Biochemist: A leucine stands out on one of the target's helices, between an acidic stretch and a pair of strands. The protein is a halobacterial output domain-containing protein from Natrarchaeobius, possibly just one domain of it, and the binder is a nanobody.

The target: MGPGESTTVTIVQEISDRDGVRPTDLEPPLYEVVDTEALDALFRSSGDDTDTATVRLEFTYRGYTVSVTGPQEVEIEPTRRSAESSSD

The starting nanobody: EVQLVESGGGLVQPGGSLRLSCAASGSTFSAYIKAWYRQAPGKGRELVAGIFSGGAIAYADSVKGRFTISRDNAKNTLYLQMNSLRPEDTAVYYCAFGSRESRDFYNPAYWGQGTLVTVSS

Predicted structure:
């Protein structure tokens, strides 16, 4: 399943679908908001470290809160709700 | 190149808080991915929290909601605020930076010497 091997592709596809634009037309491009190479590396290899665990990446992009827990486990929610209450 | 010095470790009771600092010297601080790792006795080193050059943040599930990574680009300093500490958080904590060429949280280029955090009654 070649199309699903990149987390950044998944994010771009999901957000372009929600915004009704082509992936190449997203502004700003995702790579200006997050280091897409580092993002893909973070979720590509889960080696035999004690990290059986899920690492969760969160960031804001085009007004969405993007949460990633795996290569194709991407959750996207609008940011402008009461998200700031998550700080303790 | 880049030199990293951690500080802020110590002994704390369960439920307590500590703030770790990682002072960086060398070239452009903001250009690197940056992260905190920890290694408990007899365990492998694990990623605790990471911050991308653009500001995106990742946490291990075991610390999410309790730990906050942050940075001060003007002071070239990375921080880890640790709240609601538990005995299982006991470890040597390391900061680490990637390189300009390799942006992989599982293969950082620069490491600090570590700071011990002990959570015990």
């Amino acid at each position: 399943m070649g199309p699903g091997e990149s987390t950044t592709v998944t994010i771009v596809q999901e957000i372009s679908d929600r915004d009704g634009v082509r992936p190449t037309d997203l502004e700003p491009p995702l790579y200006e908001v997050v280091d897409t190479e580092a993002l893909d590396a973070l979720f590509r290899s889960s080696g035999d470290d004690t990290d059986t665990a899920t690492v969760r990446l969160e960031f804001t992009y085009r007004g969405y809160t993007v949460s990633v827990t795996g290569p194709q486990e991407v959750e996207i929610e609008p940011t402008r709700r009461s998200a700031e209450s998550s700080s303790d | 190149e880049v030199q990293l010095v951690e500080s802020g470790g110590g002994l704390v009771q369960p439920g307590g808080s500590l703030r770790l600092s990682c002072a960086a010297s060398g070239s452009t601080f903001s250009a690197y991915i940056k992260a905190w790792y920890r290694q408990a006795p007899g365990k492998g080193r694990e990623l605790v929290a990471g911050i991308f050059s653009g500001g995106a943040i990742a946490y291990a599930d075991s610390v999410k909601g309790r730990f906050t990574i942050s940075r001060d680009n003007a002071k070239n300093t990375l921080y880890l605020q640790m709240n609601s500490l538990r005995p299982e958080d006991t470890a040597v904590y390391y900061c680490a930076f990637g390189s300009r060429e390799s942006r992989d949280f599982y293969n950082p280029a620069y490491w600090g010497q570590g700071t011990l955090v002990t959570v015990s009654s």

Structural biologist: That leucine is target Leu42, numbering sequentially along each chain rather than by an antibody scheme. All the structures and outcomes here come from computation, not measurement.

Biochemist: The first round is p.Phe105Leu, in CDR3, where the phenylalanine rests against target Leu42. Does the variant hold onto the target as well as before?

Structural biologist: No, it is predicted to hold far less well. No reliable binding pose emerges. Leucine is still hydrophobic, so the ring's size or flat face probably matters. The starting design remains the parent sequence, the best so far, on which each round builds.

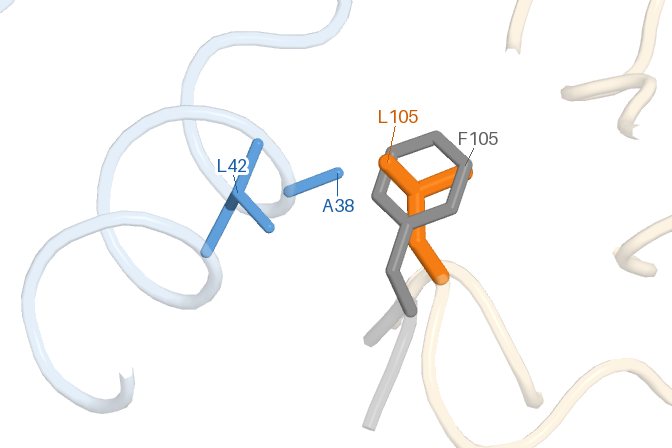
The p.Phe105Leu mutation near target Ala38 and Leu42, with the old side chain gray, the new one orange and target residues blue. The close-ups each come from a single predicted structure, whose polar contacts are dashed; the description keeps to bonds found in a majority of the models.

Biochemist: Binder Tyr106 also lies against target Leu42. Does p.Tyr106Ile improve affinity?

Structural biologist: No, predicted affinity drops. Isoleucine only grazes target Ser45, and binder Asp104 leaves target Ala41. The shorter, branched side chain seems unable to reach the leucine.

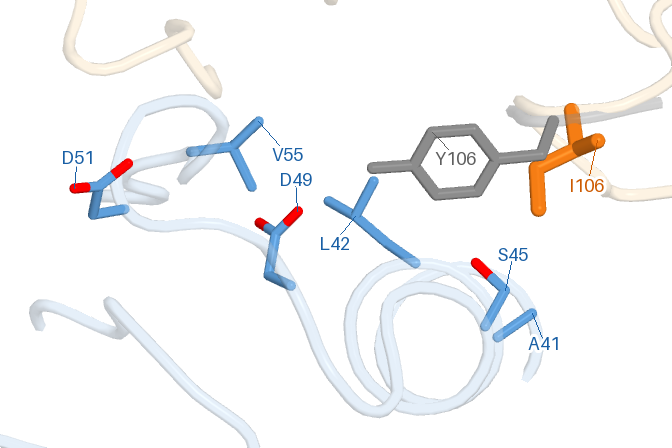
The p.Tyr106Ile mutation with target Ala41, Leu42 and Ser45.

Biochemist: In CDR1, Ile33 just brushes target Asp35 and Ala38. Does p.Ile33Lys weaken or strengthen binding?

Structural biologist: It weakens predicted binding sharply. The model finds no dependable pose, despite the nearby acid. Such faint contacts don't explain the loss; perhaps isoleucine supports the binder's own loops.

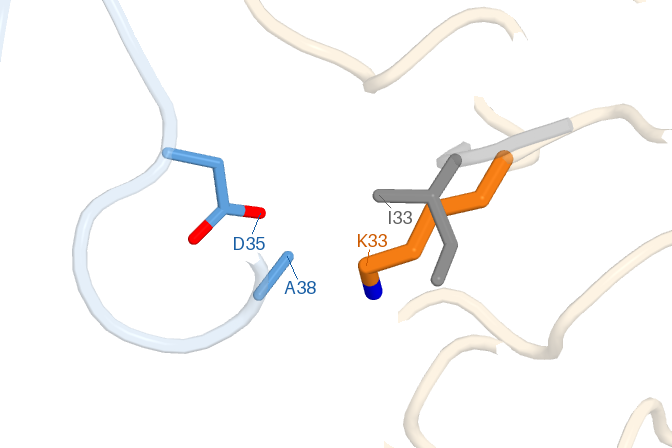
The p.Ile33Lys mutation beside target Asp35 and Ala38.

Biochemist: Phe52, in CDR2, touches target Val34, Asp35, Ala38, Leu39, Leu42 and Leu57. Does p.Phe52His keep that hold?

Structural biologist: No, the predicted hold is much poorer, and the complex cannot be placed with confidence. This patch is mostly hydrophobic, and a smaller, polar ring likely pays for shedding water while covering less of it.

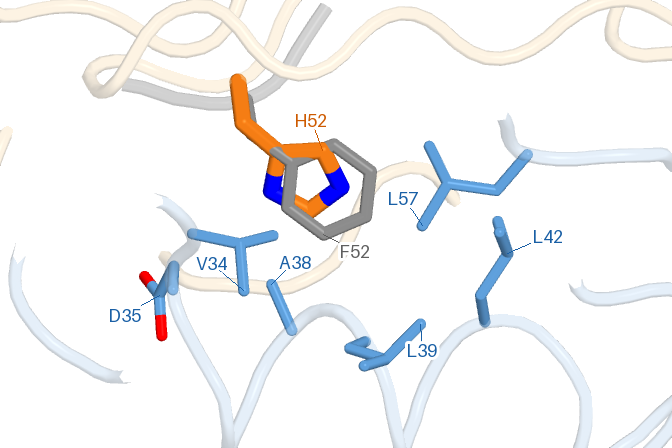
The p.Phe52His mutation among target Val34, Ala38, Leu39, Leu42 and Leu57.

Biochemist: Arg103, in CDR3, lies against target Asp35 and forms salt bridges with it and Glu37. Is affinity higher with p.Arg103Tyr?

Structural biologist: No, computed affinity falls. Tyrosine finds no lasting contact. Binder Ala56 gains target Leu57, but binder Phe52 loses target Val34 and Leu39, and binder Asp104 loses target Ala41. The charge pairing may help seat the whole interface.

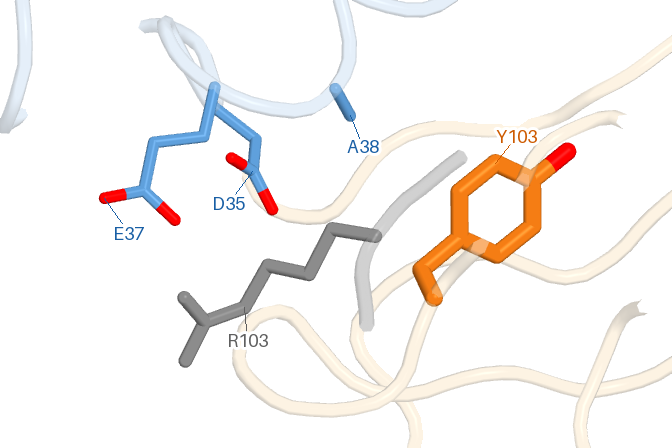
The p.Arg103Tyr mutation near target Asp35, Glu37 and Ala38.

Biochemist: Next, p.Arg103Lys + p.Tyr106Ser replaces both the arginine bridging those acids and the tyrosine on target Leu42. Weaker or stronger?

Structural biologist: Far weaker in the prediction, with no trustworthy pose. Lysine keeps the charge but lacks arginine's broad hydrogen-bonding head, and serine is very short. Either or both could be responsible.

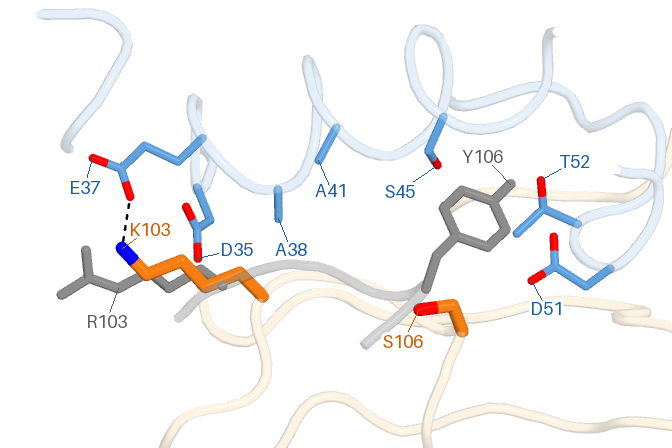
The p.Arg103Lys + p.Tyr106Ser pair with target Asp35, Glu37, Ala41 and Ser45.

Biochemist: In CDR2, Ser53 skims target Asp35, while binder Tyr106 still covers target Leu42. Does p.Ser53Arg + p.Tyr106Asn hold on as well?

Structural biologist: No, it is expected to hold less well. Arg53 still only skims the aspartate, and Asn106 has no stable partner. Binder Tyr32 and Ala56 gain packing, while binder Phe52, Arg103 and Asp104 lose some. A short residue at 106 is again suspect, though the pair can't be separated.

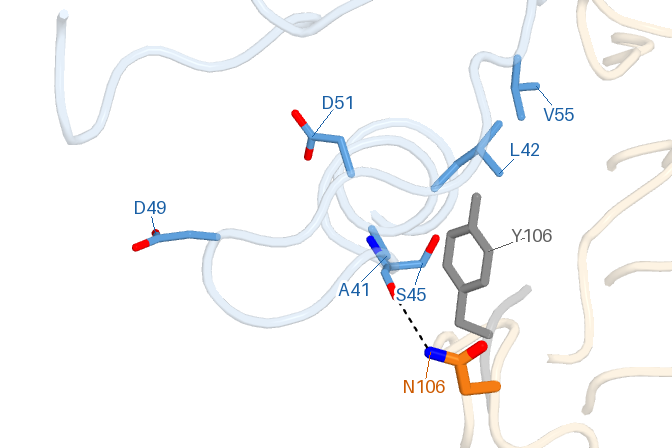
The p.Tyr106Asn mutation of this pair, with target Ala41, Leu42 and Ser45.

Biochemist: In CDR2, Ala56 lightly touches target Val34, Leu57 and Phe59, and Ala58 sits against target Leu57. Does p.Ala56Pro + p.Ala58Phe raise affinity?

Structural biologist: Yes, predicted affinity improves. Pro56 settles against target Val34 and Phe59, while Phe58 spans target Leu42, Val55 and Leu57. Binder Leu47 gives up target Val55, and binder Arg103 stops packing against target Asp35. The larger side chains plausibly fill hydrophobic space between helix and strand, though neither earns the credit alone. Both enter the parent sequence.

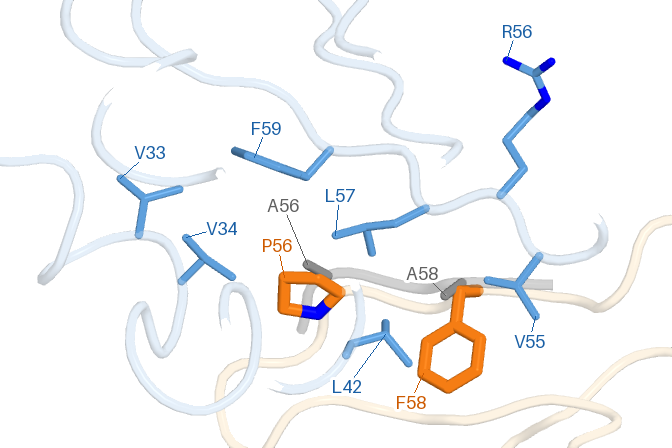
The p.Ala56Pro + p.Ala58Phe pair with target Val34, Leu42, Val55, Leu57 and Phe59.

Biochemist: Ser102, in CDR3, has no consistent contact with the target. Which way does p.Ser102Gly move binding?

Structural biologist: Neither way; predicted binding is about steady. Glycine makes no regular contact either, so this side chain seems to contribute little. The parent sequence keeps serine.

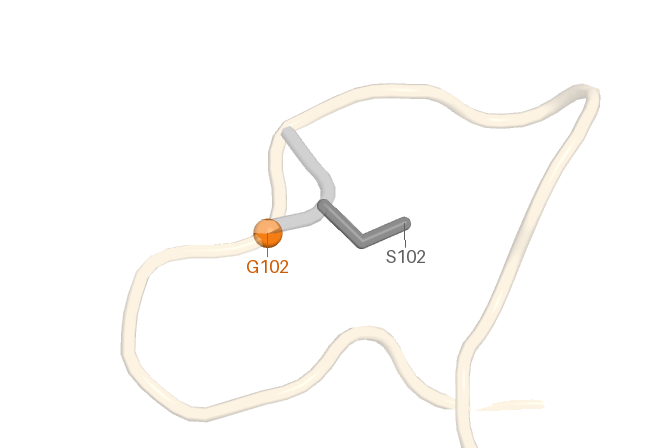
The p.Ser102Gly mutation, with no target residue close enough to draw.

Biochemist: Back to binder Ser53, at the edge of target Asp35. Does p.Ser53Asp hold on as well as the parent sequence?

Structural biologist: No, the modelled hold is far poorer. Asp53 has no settled contact. Binder Asp104 loses target Ala41 and a salt bridge to target Arg44, and binder Tyr106 loses target Leu42. New contacts, from binder Tyr32 and Phe105 to target Ala38 and from binder Ile57 to the backbone of target Glu58, don't compensate. Repulsion between the two aspartates may shift the binder.

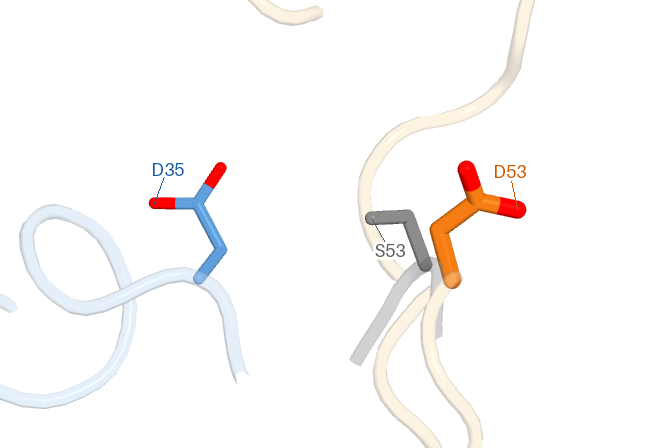
The p.Ser53Asp mutation near target Asp35.

Biochemist: Its neighbour Gly54 makes no persistent contact. Does p.Gly54Leu improve affinity?

Structural biologist: Yes, computed affinity rises. Leucine lies against target Val33 and Val34, and binder Arg103 regains its packing on target Asp35. It probably extends the hydrophobic contact over surface that glycine leaves uncovered. Leu54 joins the parent sequence.

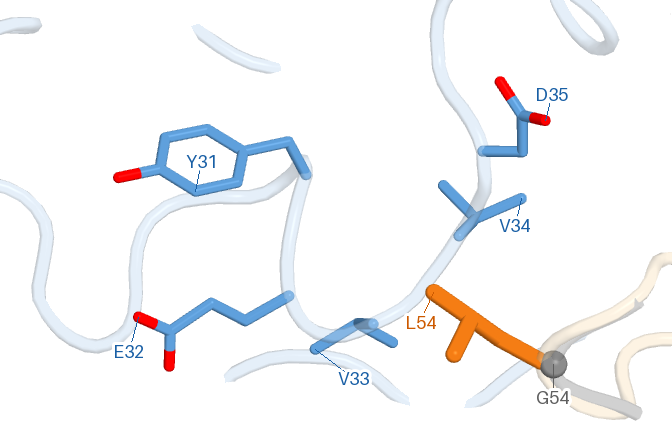
The p.Gly54Leu mutation beside target Val33 and Val34.

Biochemist: Now p.Phe105Leu returns on this parent sequence, where the ring still meets target Leu42. Does it weaken or strengthen binding?

Structural biologist: It weakens predicted binding, though less drastically than before. This time there is a pose, with Leu105 scarcely reaching target Leu42. The added CDR2 packing may cushion the loss of the ring.

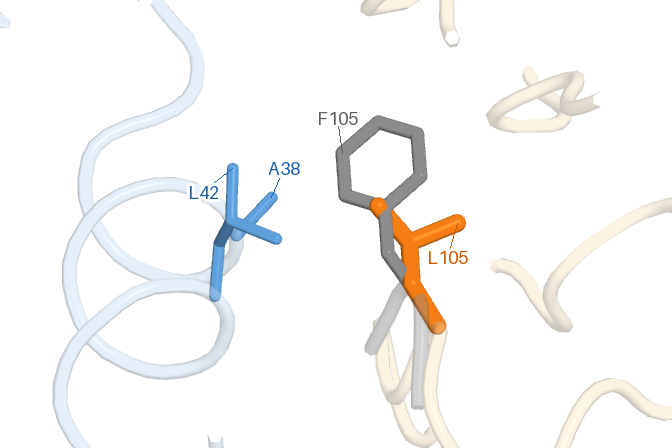
The p.Phe105Leu mutation with target Ala38 and Leu42.

Biochemist: Binder Phe52 now contacts target Val34, Ala38, Leu39, Leu42 and Leu57. Does p.Phe52Leu hold on as well?

Structural biologist: No, its predicted hold is looser. Leucine keeps only target Ala38 and Leu57, and binder Arg103 loses its packing and salt bridge with target Asp35. Binder Ser53 hydrogen-bonds to that aspartate instead, and binder Glu46 and Phe105 pick up target Ala53 and Ala41, respectively. Taken with the histidine result, this suggests the patch needs both bulk and hydrophobicity.

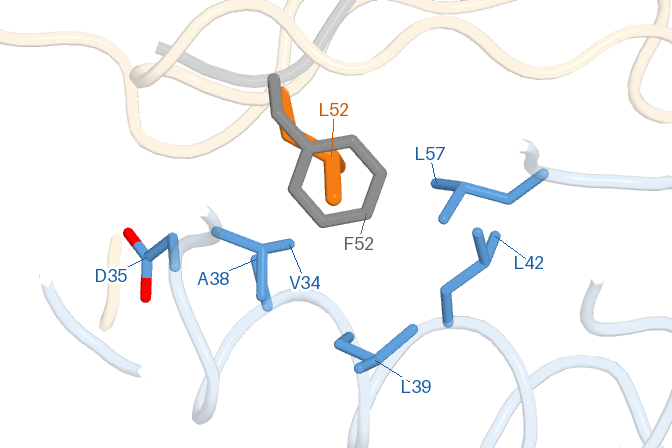
The p.Phe52Leu mutation among target Val34, Ala38, Leu39, Leu42 and Leu57.

Biochemist: Then p.Phe52Leu + p.Phe58Gly removes that ring along with the one spanning target Leu42, Val55 and Leu57. Is affinity any better?

Structural biologist: No, predicted affinity drops steeply. Leu52 retains only target Leu57, and Gly58 hardly touches the strand. Binder Leu47 returns to target Val55, while binder Arg103 loses packing on target Asp35. The loss exceeds that from p.Phe52Leu alone, suggesting that Phe58 carries real weight.

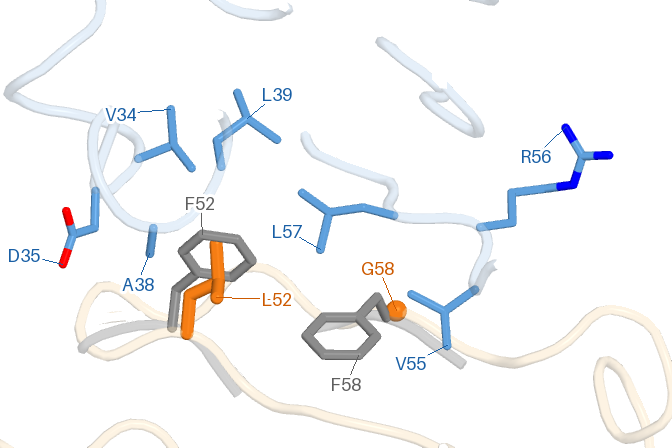
The p.Phe52Leu + p.Phe58Gly pair with target Val34, Ala38, Val55 and Leu57.

Biochemist: Binder Ile57 brushes target Arg56, Leu57 and Glu58, and binder Arg103 packs and pairs with target Asp35 and Glu37. What does p.Ile57Tyr + p.Arg103Tyr do to binding?

Structural biologist: It weakens it greatly, by prediction. Tyr57 brushes the same residues, and Tyr103 rests on target Ala38 without salt bridges. Binder Arg100 takes over target Asp35 and binder Phe105 gains target Ala41, but binder Phe58 loses target Val55 and binder Tyr106 loses target Leu42. Losing Arg103 probably contributes, as it is costly alone, but Tyr57's share is unknown.

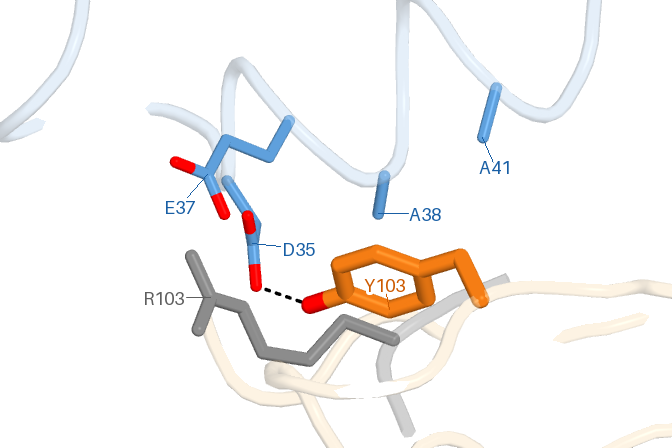
The p.Arg103Tyr mutation of this pair, with target Asp35, Glu37 and Ala38.

Biochemist: In the parent sequence, Tyr106 leans on target Leu42. Does p.Tyr106Arg hold on as well as before?

Structural biologist: Yes, and it is predicted to hold even better. Arginine keeps the packing on target Leu42 and adds hydrogen bonds to the backbone of target Leu42 and Ala53. Reach seems to be what counts: tyrosine and arginine have it, whereas isoleucine, asparagine and serine are shorter. This mutation is kept.

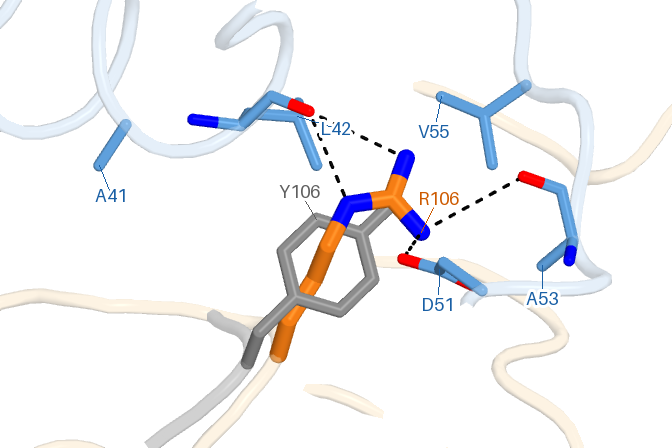
The p.Tyr106Arg mutation with target Leu42, Asp51 and Ala53.

Biochemist: Which design comes out best overall?

Structural biologist: The one carrying p.Gly54Leu + p.Ala56Pro + p.Ala58Phe + p.Tyr106Arg. It is predicted to bind far better than the start, with a confidently modelled interface.

Its sequence: EVQLVESGGGLVQPGGSLRLSCAASGSTFSAYIKAWYRQAPGKGRELVAGIFSLGPIFYADSVKGRFTISRDNAKNTLYLQMNSLRPEDTAVYYCAFGSRESRDFRNPAYWGQGTLVTVSS

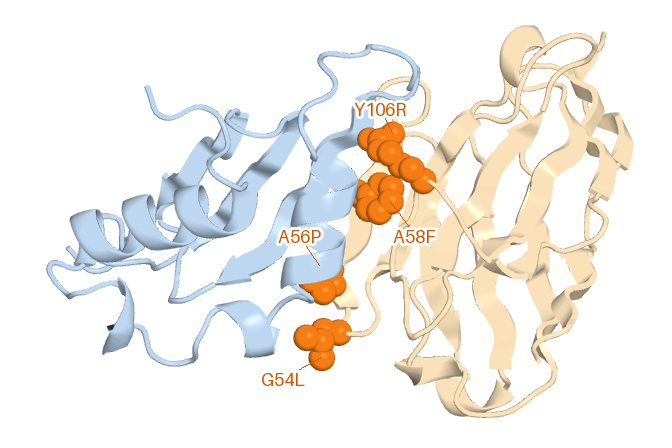
The whole final complex, with the target pale blue, the binder pale orange and the side chains that differ from the start as orange spheres.

Biochemist: So what does this target want from a binder?

Structural biologist: The predictions favor broad hydrophobic coverage from CDR2. Binder Phe52 and Phe58 share target Leu42 and Leu57, while binder Leu54 and Pro56 extend the contact over target Val33, Val34 and Phe59. Binder Tyr59 and Asp61 make backbone hydrogen bonds to target Arg56 and Thr54, as at the start, though no round tests them.

In CDR3, the predictions favor arginine at 103 for target Asp35 and Glu37, phenylalanine at 105 against target Leu42, and a long side chain at 106, preferably arginine, that both packs and hydrogen-bonds to the target's backbone. They disfavor shrinking the rings at binder positions 52, 58 and 105, shortening 106, replacing Arg103 with tyrosine, and placing lysine at 33 or an acid at 53.